# Fitting a helical minibinder to a GmrSD C-terminal domain

How do you cover a patch of aromatic and aliphatic side chains when charged groups lie all around it? Burying the oily surface is favorable, but any polar group buried with it loses water and needs a new partner. That is the problem at this site on a bacterial GmrSD restriction endonuclease C-terminal domain-containing protein.

Here is the target: MGRPDAYVEIGAGQADQFDSYVNRSQKNSYDIEHVRSDSYDRDGAEFESEQDFDAWRNDVAGLVLLRADVNRSLQDKSFAEKAPHYAKQNVYAASFTASVYQHQPQFAKFRDVEELPFRPFETFGKAEQEERRALVLALADKIWSPDRIEELRP

And here is our 70-residue starting binder: MKKQKEILKFVEDLISSDNDGLSEEERRERRKDARAFVVILTEAIHGNEEVAHKKLNDFFKRVKGIDLFS

Predicted structure:
């Protein structure tokens, strides 16, 4: 079957927002949000050192893109305080929160059909980030599968 | 095929908890790579696959000396 790209379908409802983000216009610039804030004294207890905390904080599984003004407004707030602002950004960021799973049935169906380990989080500690790491690897495996690589050759 | 293995190996390195034995420069490069990849991944997830492919290939040529899609 020439399956439609399910990733394209997920983005269709938010495509206008992502067109701006891709083009990187001054009005719609995006920046990288660290889901784990730079607050080692508050949040560092489960890590072996400040260097370990920094490594986890900069791990790809703890990064999302947000509009630059939203990112700046979040500062060093906790995950619980920041997560409601992710819900209206992009699907990848919104997938940290329950809202997209309840209000975007196409995303929920895509997650189930592709068996991708998306889930919402109430807290974002090491265990949650380990789950997100598995998701990033699973996404890369699907997006750049051998068949997709052949379909996208120039 | 074999090019996918290069991509997955790169991703596995980005999500590794093992920072022992990495120099400060290597940790810095890993952070830069993670920031570049999250942009590429986000574009791919939201339907900009051609842009994501180009950016990934440009990244691999620059950083790894590998042309993924030639």
């Amino acid at each position: 079957m020439g399956r439609p790209d399910a990733y394209v379908e997920i983005g269709a409802g938010q495509a206008d927002q992502f067109d701006s983000y891709v083009n990187r216009s001054q009005k719609n610039s995006y920046d990288i949000e660290h889901v784990r804030s730079d607050s080692y004294d508050r949040d560092g207890a489960e890590f072996e050192s400040e260097q370990d905390f920094d490594a986890w904080r900069n791990d790809v599984a703890g990064l999302v893109l947000l509009r630059a003004d939203v990112n700046r407004s979040l500062q060093d707030k906790s995950f619980a305080e920041k997560a409601p602002h992710y819900a209206k950004q992009n699907v990848y960021a919104a997938s940290f929160t329950a809202s997209v799973y309840q209000h975007q049935p196409q995303f929920a169906k895509f997650r189930d059909v592709e068996e991708l380990p998306f889930r919402p989080f109430e807290t974002f500690g090491k265990a949650e980030q380990e789950e997100r790491r598995a998701l990033v690897l699973a996404l890369a495996d699907k997006i750049w599968s051998p068949d997709r690589i052949e379909e996208l050759r120039p | 095929m074999k090019k996918q293995k290069e991509i997955l190996k790169f991703v596995e390195d980005l999500i590794s908890s093992d920072n022992d034995g990495l120099s400060e420069e290597e940790r810095r490069e890993r952070r830069k790579d993670a920031r570049a990849f999250v942009v590429i991944l986000t574009e791919a997830i939201h339907g900009n696959e051609e842009v994501a492919h180009k950016k990934l290939n440009d990244f691999f040529k620059r950083v790894k000396g590998i042309d993924l899609f030639s």

Every structure and every verdict on binding comes from computation, and none from measurement. Each trial edits the best design so far, which we call the reference.

## Trial 1: Ile45→Glu and Glu49→Asp

Predicted affinity falls sharply. In the binder's second helix, Ile45 lies against the target's Tyr92 and Leu139. Glutamate hydrogen-bonds to the Tyr92 backbone but loses Leu139, while Asp49, in the third helix, keeps the salt bridge to target Arg148. Burying a charge at 45 is the likelier cost, though the pair cannot be separated.

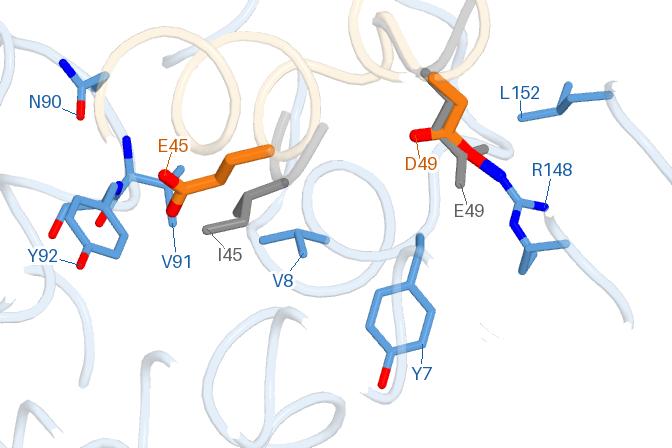
Ile45→Glu and Glu49→Asp near target Tyr92 and Arg148, with old side chains gray, new ones orange and target residues blue. These views use one predicted model apiece and draw its polar contacts as dashes; the description keeps to bonds found in a majority of the models.

## Trial 2: Ile15→Ala

This edit is predicted to be harmless. The first-helix position loses touch with target Leu137 but still rests on target Arg133 and hydrogen-bonds to it through the backbone, which needs no large side chain. With no gain, we keep the reference.

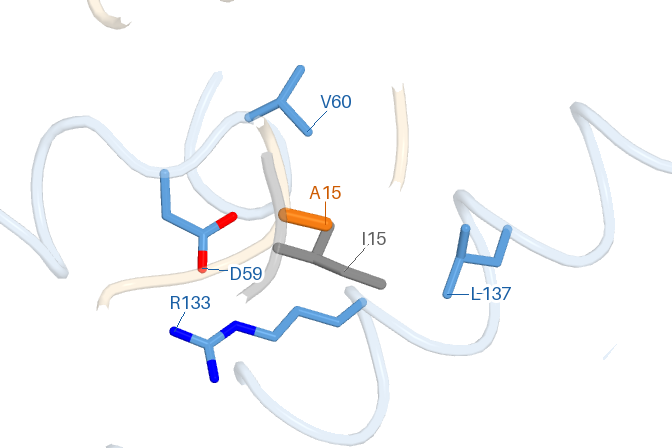
Ile15→Ala beside target Arg133 and Leu137.

## Trial 3: Arg31→Lys

The design ranks about level with the reference. Both long, positive side chains reach from the second helix to target Asn58, so arginine's particular head group seems unnecessary.

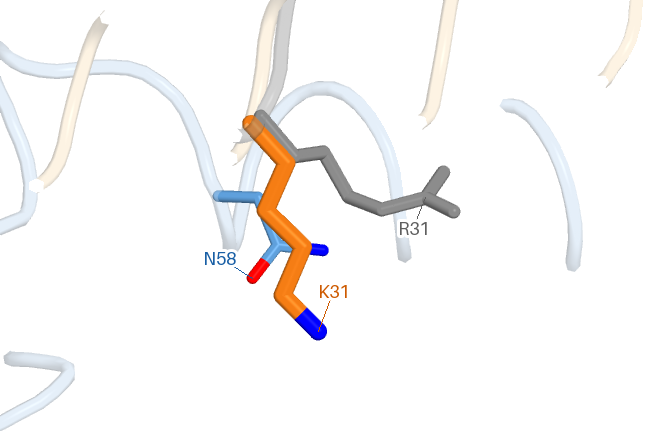
Arg31→Lys beside target Asn58.

## Trial 4: Leu41→Arg

Predicted affinity hardly moves. Leucine, in the second helix, contacts the target's Tyr92 and Leu139. Arginine gives up Leu139 but hydrogen-bonds to Tyr92 and to the backbone of target Val60 and Leu63. Those partners may pay for bringing in a charge.

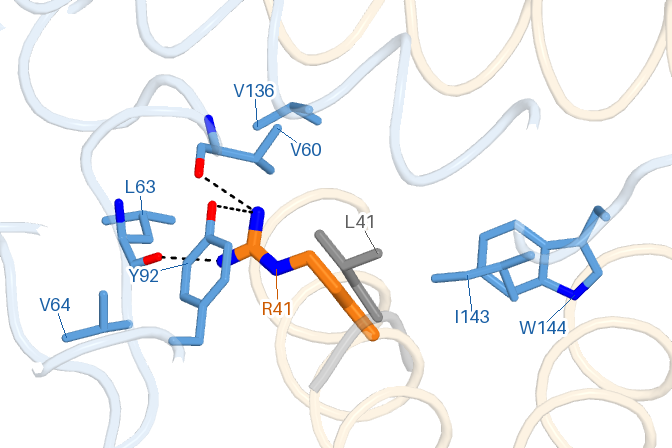
Leu41→Arg among target Val60, Leu63 and Tyr92.

## Trial 5: Glu49→Leu

By the model, binding is about as likely as before. Leucine only grazes the target, giving up the salt bridge to its Arg148 but also removing a negative charge near its Asp5. The effects may cancel, or both may be small.

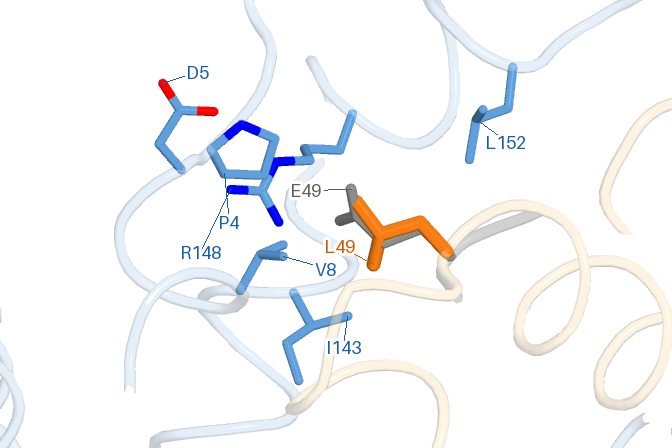
Glu49→Leu near target Asp5 and Arg148.

## Trial 6: Ile7→Leu and Phe69→Asn

Together these edits leave the ranking essentially unchanged. Leu7, in the first helix, preserves the contact with target Trp144. In the binder's tail, Asn69 leaves target Ile149 for Arg153 and Pro154, and its backbone hydrogen-bonds to that arginine.

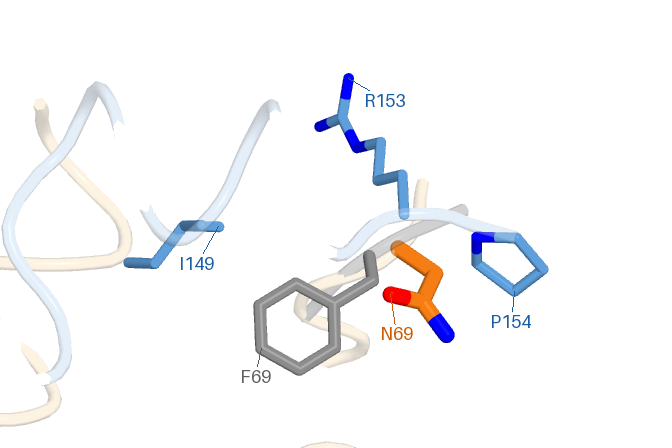
Phe69→Asn near target Ile149, Arg153 and Pro154.

## Trial 7: Ile15→Trp and Glu43→Trp

The variant is a far poorer predicted binder. Ile15 originally meets the target's Arg133 and Leu137, and second-helix Glu43 its Val22. Now no reliable bound arrangement emerges, so we have no new contacts to read. Crowding by either large ring is plausible.

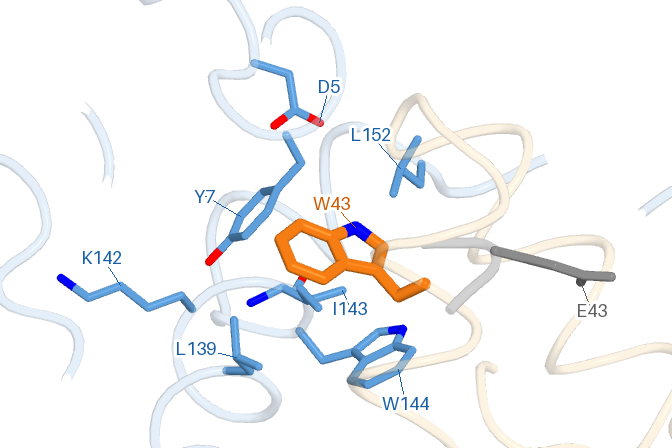
Glu43→Trp, with the variant laid onto the earlier design's pose, and target Tyr7, Ile143 and Trp144.

## Trial 8: Ile45→Asn

This design ranks lower. Asparagine stays against target Tyr92 but loses Leu139, just as glutamate did. Here the edit stands alone and carries no charge, which suggests that the spot needs a nonpolar side chain.

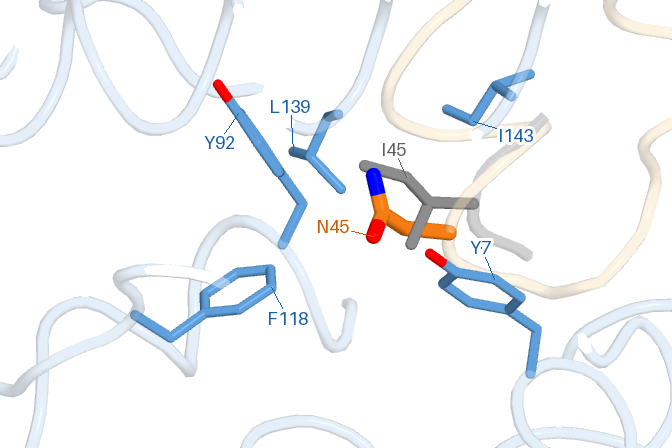
Ile45→Asn near target Tyr92 and Leu139.

## Trial 9: His46→Gln and Phe69→Met

Predicted affinity rises, and both edits enter the reference. On the second helix, His46 touches the target's Phe18, Asn90, Val91 and Tyr92, whereas glutamine keeps only Asn90. Met69 trades target Ile149 for Pro154 and a backbone hydrogen bond to Arg153. Asn69 made that bond without a gain, so the contacts offer no clear explanation, and neither edit can claim the credit.

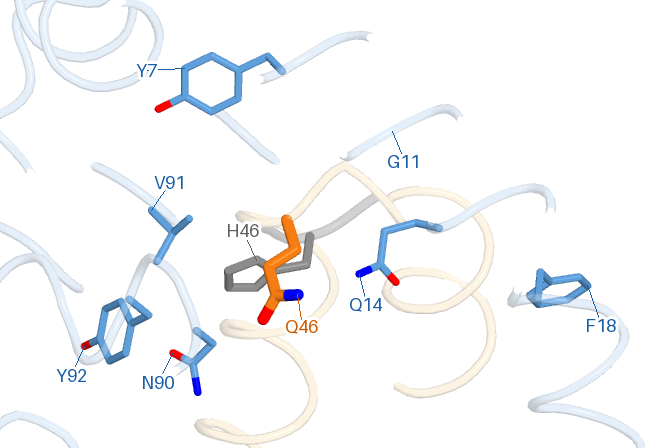
His46→Gln near target Phe18, Asn90, Val91 and Tyr92.

## Trial 10: Arg31→Lys

On the new reference, this edit is again predicted to be harmless. Lysine takes over arginine's contact with target Asn58, so the two look interchangeable in both backgrounds.

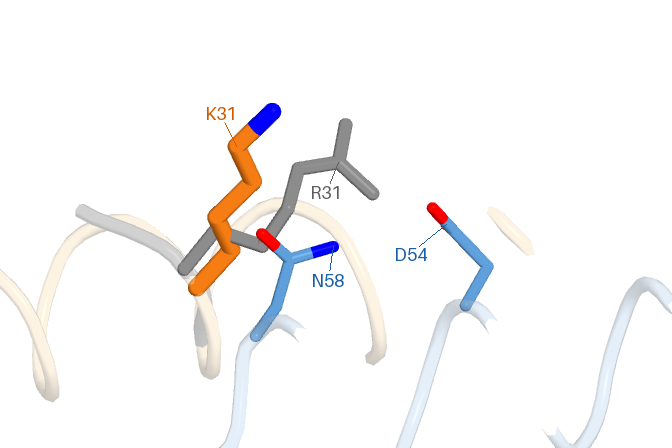
Arg31→Lys near target Asp54 and Asn58.

## Trial 11: Ile7→Tyr and Ile40→Arg

The model finds this variant less likely to bind. Both isoleucines lean on target Trp144. Tyr7 stays there and adds a hydrogen bond to the target's Ala140 backbone, but Arg40, in the second helix, finds no stable partner. Lost nonpolar cover at 40 may be responsible, though tyrosine's bulk could contribute.

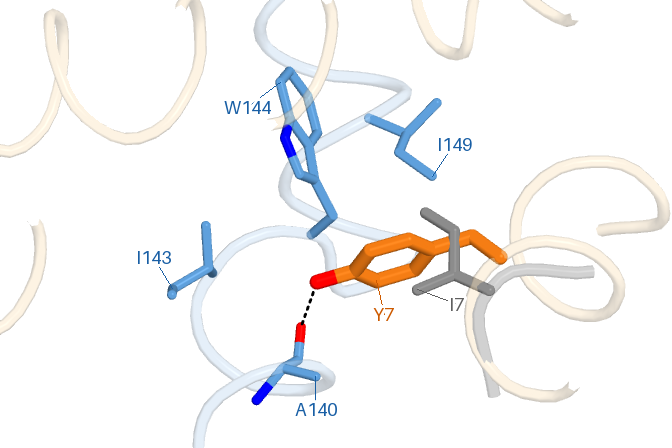
Ile7→Tyr beside target Ala140 and Trp144.

## Trial 12: Leu14→Phe

We get a poorer predicted binder. Either side chain reaches from the first helix to target Val60. With the ring, however, binder Val11 loses target Ala140, and binder Ser17 loses its hydrogen bond to target Arg133. The extra bulk may unseat the helix.

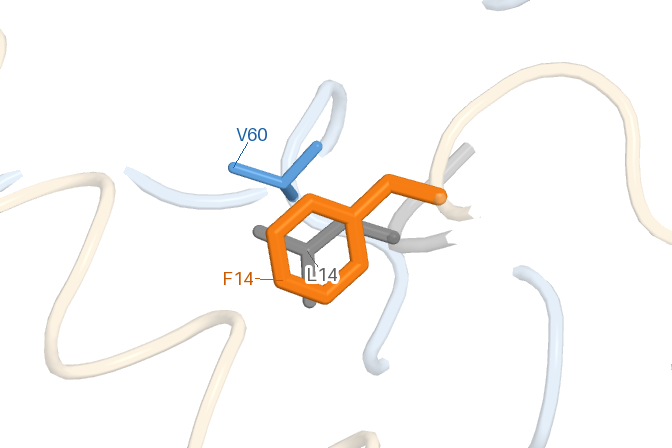
Leu14→Phe against target Val60.

## Trial 13: Leu8→Phe and Leu56→Val

The pair is predicted to be very harmful. First-helix Leu8 sits on the target's Ala140 and Asp141, while phenylalanine lies on Leu137 instead. Val56, in the third helix, still touches target Trp144, but it is shorter and less suited to a helix than leucine. Either edit could be costly.

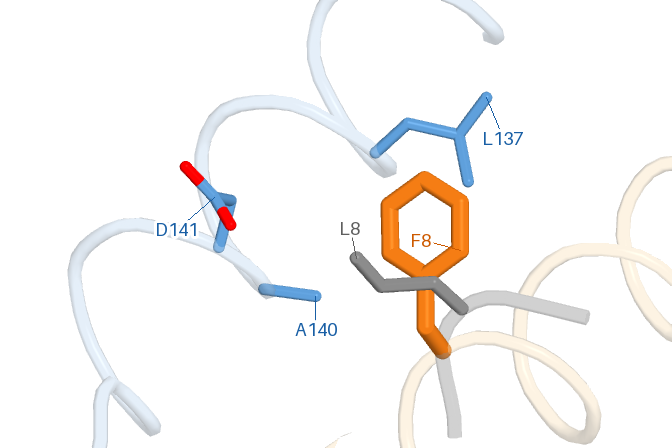
Leu8→Phe near target Leu137, Ala140 and Asp141.

## Trial 14: Leu8→Tyr and Ile40→Val

Predicted affinity holds roughly steady. Tyr8 also moves to target Leu137, and Val40 keeps target Trp144 while adding Phe18. The binder shifts, and its Gln4 loses its hydrogen bonds to target Asp141. A ring at 8 can therefore be accommodated, which casts some suspicion on Val56 in the previous trial.

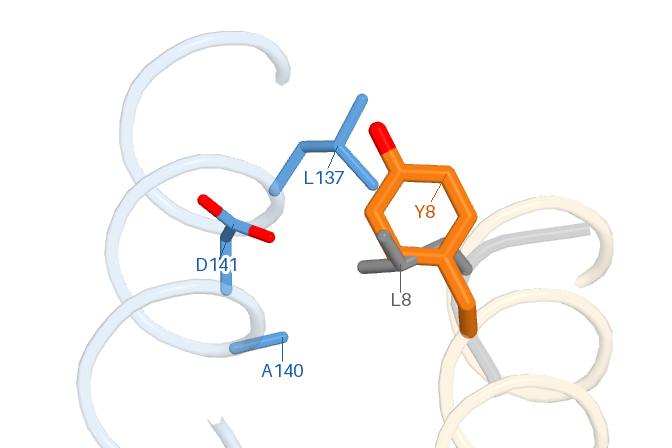
Leu8→Tyr near target Leu137, Ala140 and Asp141.

## Trial 15: Glu50→Ser

The ranking stays much the same. Both side chains merely brush target Leu152 from the third helix, so there is probably little here to gain or lose.

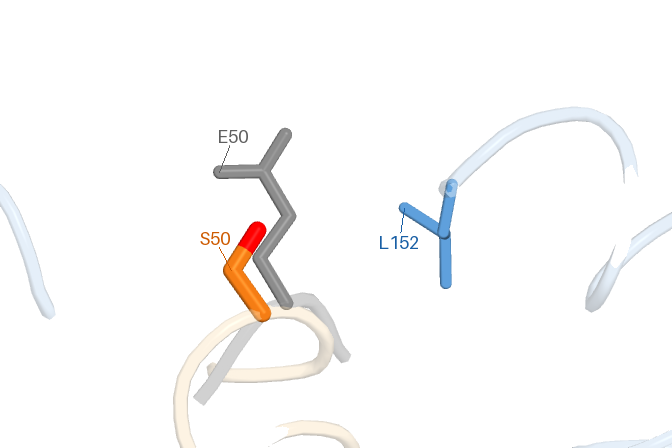
Glu50→Ser near target Leu152.

## Trial 16: Lys3→Val and Val11→Phe

By the model, binding becomes much less likely. In the first helix, Val3 settles on target Ile149, which lysine scarcely reached. Val11 nestles among the target's Val136, Leu137 and Ala140; phenylalanine trades Leu137 for Trp144, and binder Leu14 and Phe37 both lose target Val60. The ring may act as a wedge, but we have not seen it alone.

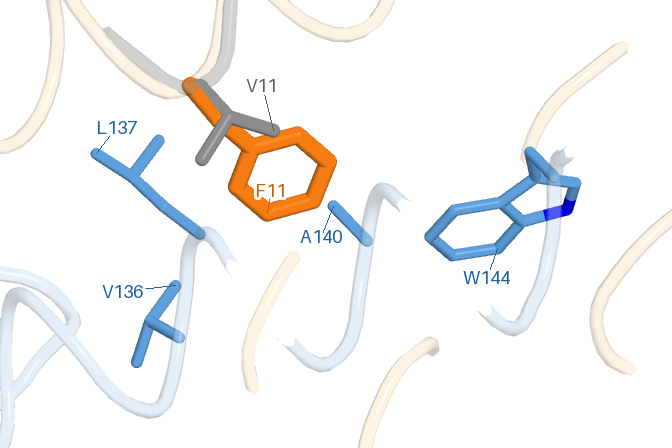
Val11→Phe among target Val136, Leu137, Ala140 and Trp144.

## Trial 17: Leu14→Glu and Ala44→Val

Predicted affinity drops. Glu14 largely gives up leucine's contact with target Val60 and puts a negative charge near target Asp59. Val44, in the second helix, meets target Ile143 as alanine did, but needs more room. Either change could explain why binder Val11 and Ile15 also lose contacts.

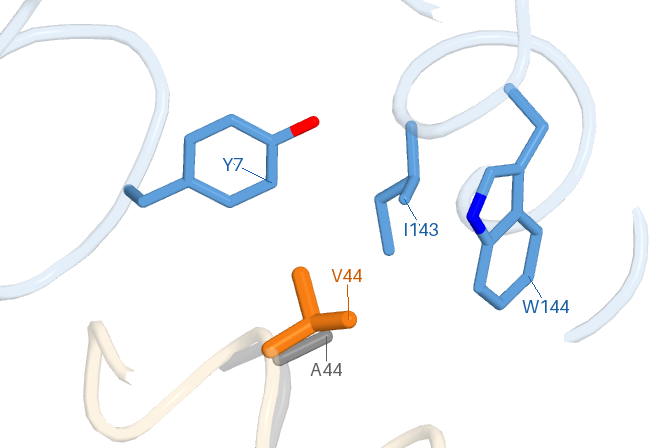
Ala44→Val near target Ile143 and Trp144.

## Trial 18: His53→Phe

This is a better predicted binder, and it becomes the reference. From the third helix, both rings touch the target's Trp144, Ile149 and Leu152. The gain probably comes from chemistry: phenylalanine suits these oily neighbors and has no polar nitrogens to bury.

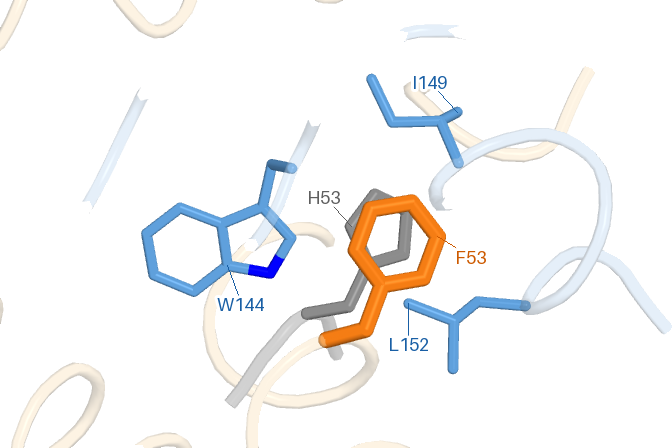
His53→Phe among target Trp144, Ile149 and Leu152.

## The final design

The best design overall carries His46→Gln, Phe69→Met and His53→Phe, and ranks higher than the start. Its interface is predicted with confidence, and in this structure Gln46 also hydrogen-bonds to the target's Val91 backbone.

Its sequence is: MKKQKEILKFVEDLISSDNDGLSEEERRERRKDARAFVVILTEAIQGNEEVAFKKLNDFFKRVKGIDLMS

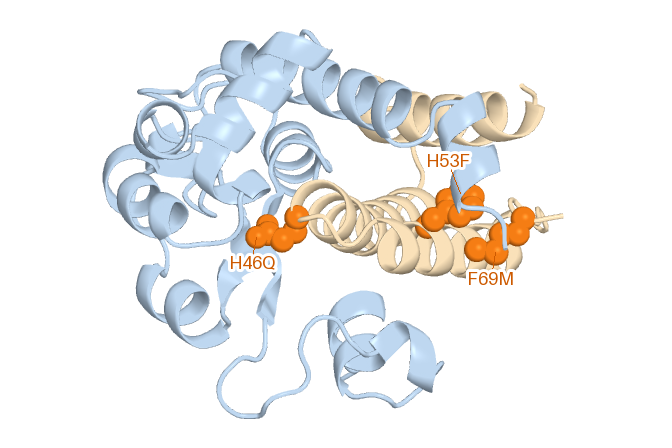
The final complex, with the target pale blue, the binder pale orange and side chains that differ from the start as orange spheres.

## What this target wants

The predictions favor nonpolar cover for two patches. On the target's Tyr92 and Leu139, binder position 45 does best with isoleucine, while 41 accepts either leucine or an arginine with hydrogen-bond partners. Around the target's Trp144, they favor phenylalanine at binder position 53 and, less certainly, aliphatic side chains at 7, 40 and 56.

Along the first helix, modest size looks safest: leucine at 14 against target Val60 and, judging from a paired edit, valine at 11. Gln46 and Met69 are favored as a pair. There is more freedom at binder positions 31, 49 and 50, and 15 can shrink to alanine.

The predictions argue against polar side chains at 45 and phenylalanine at 14. With the caution that paired edits require, they also discourage acid at 14, arginine at 40, a ring at 11, valine at 56, and tryptophans at 15 and 43 together.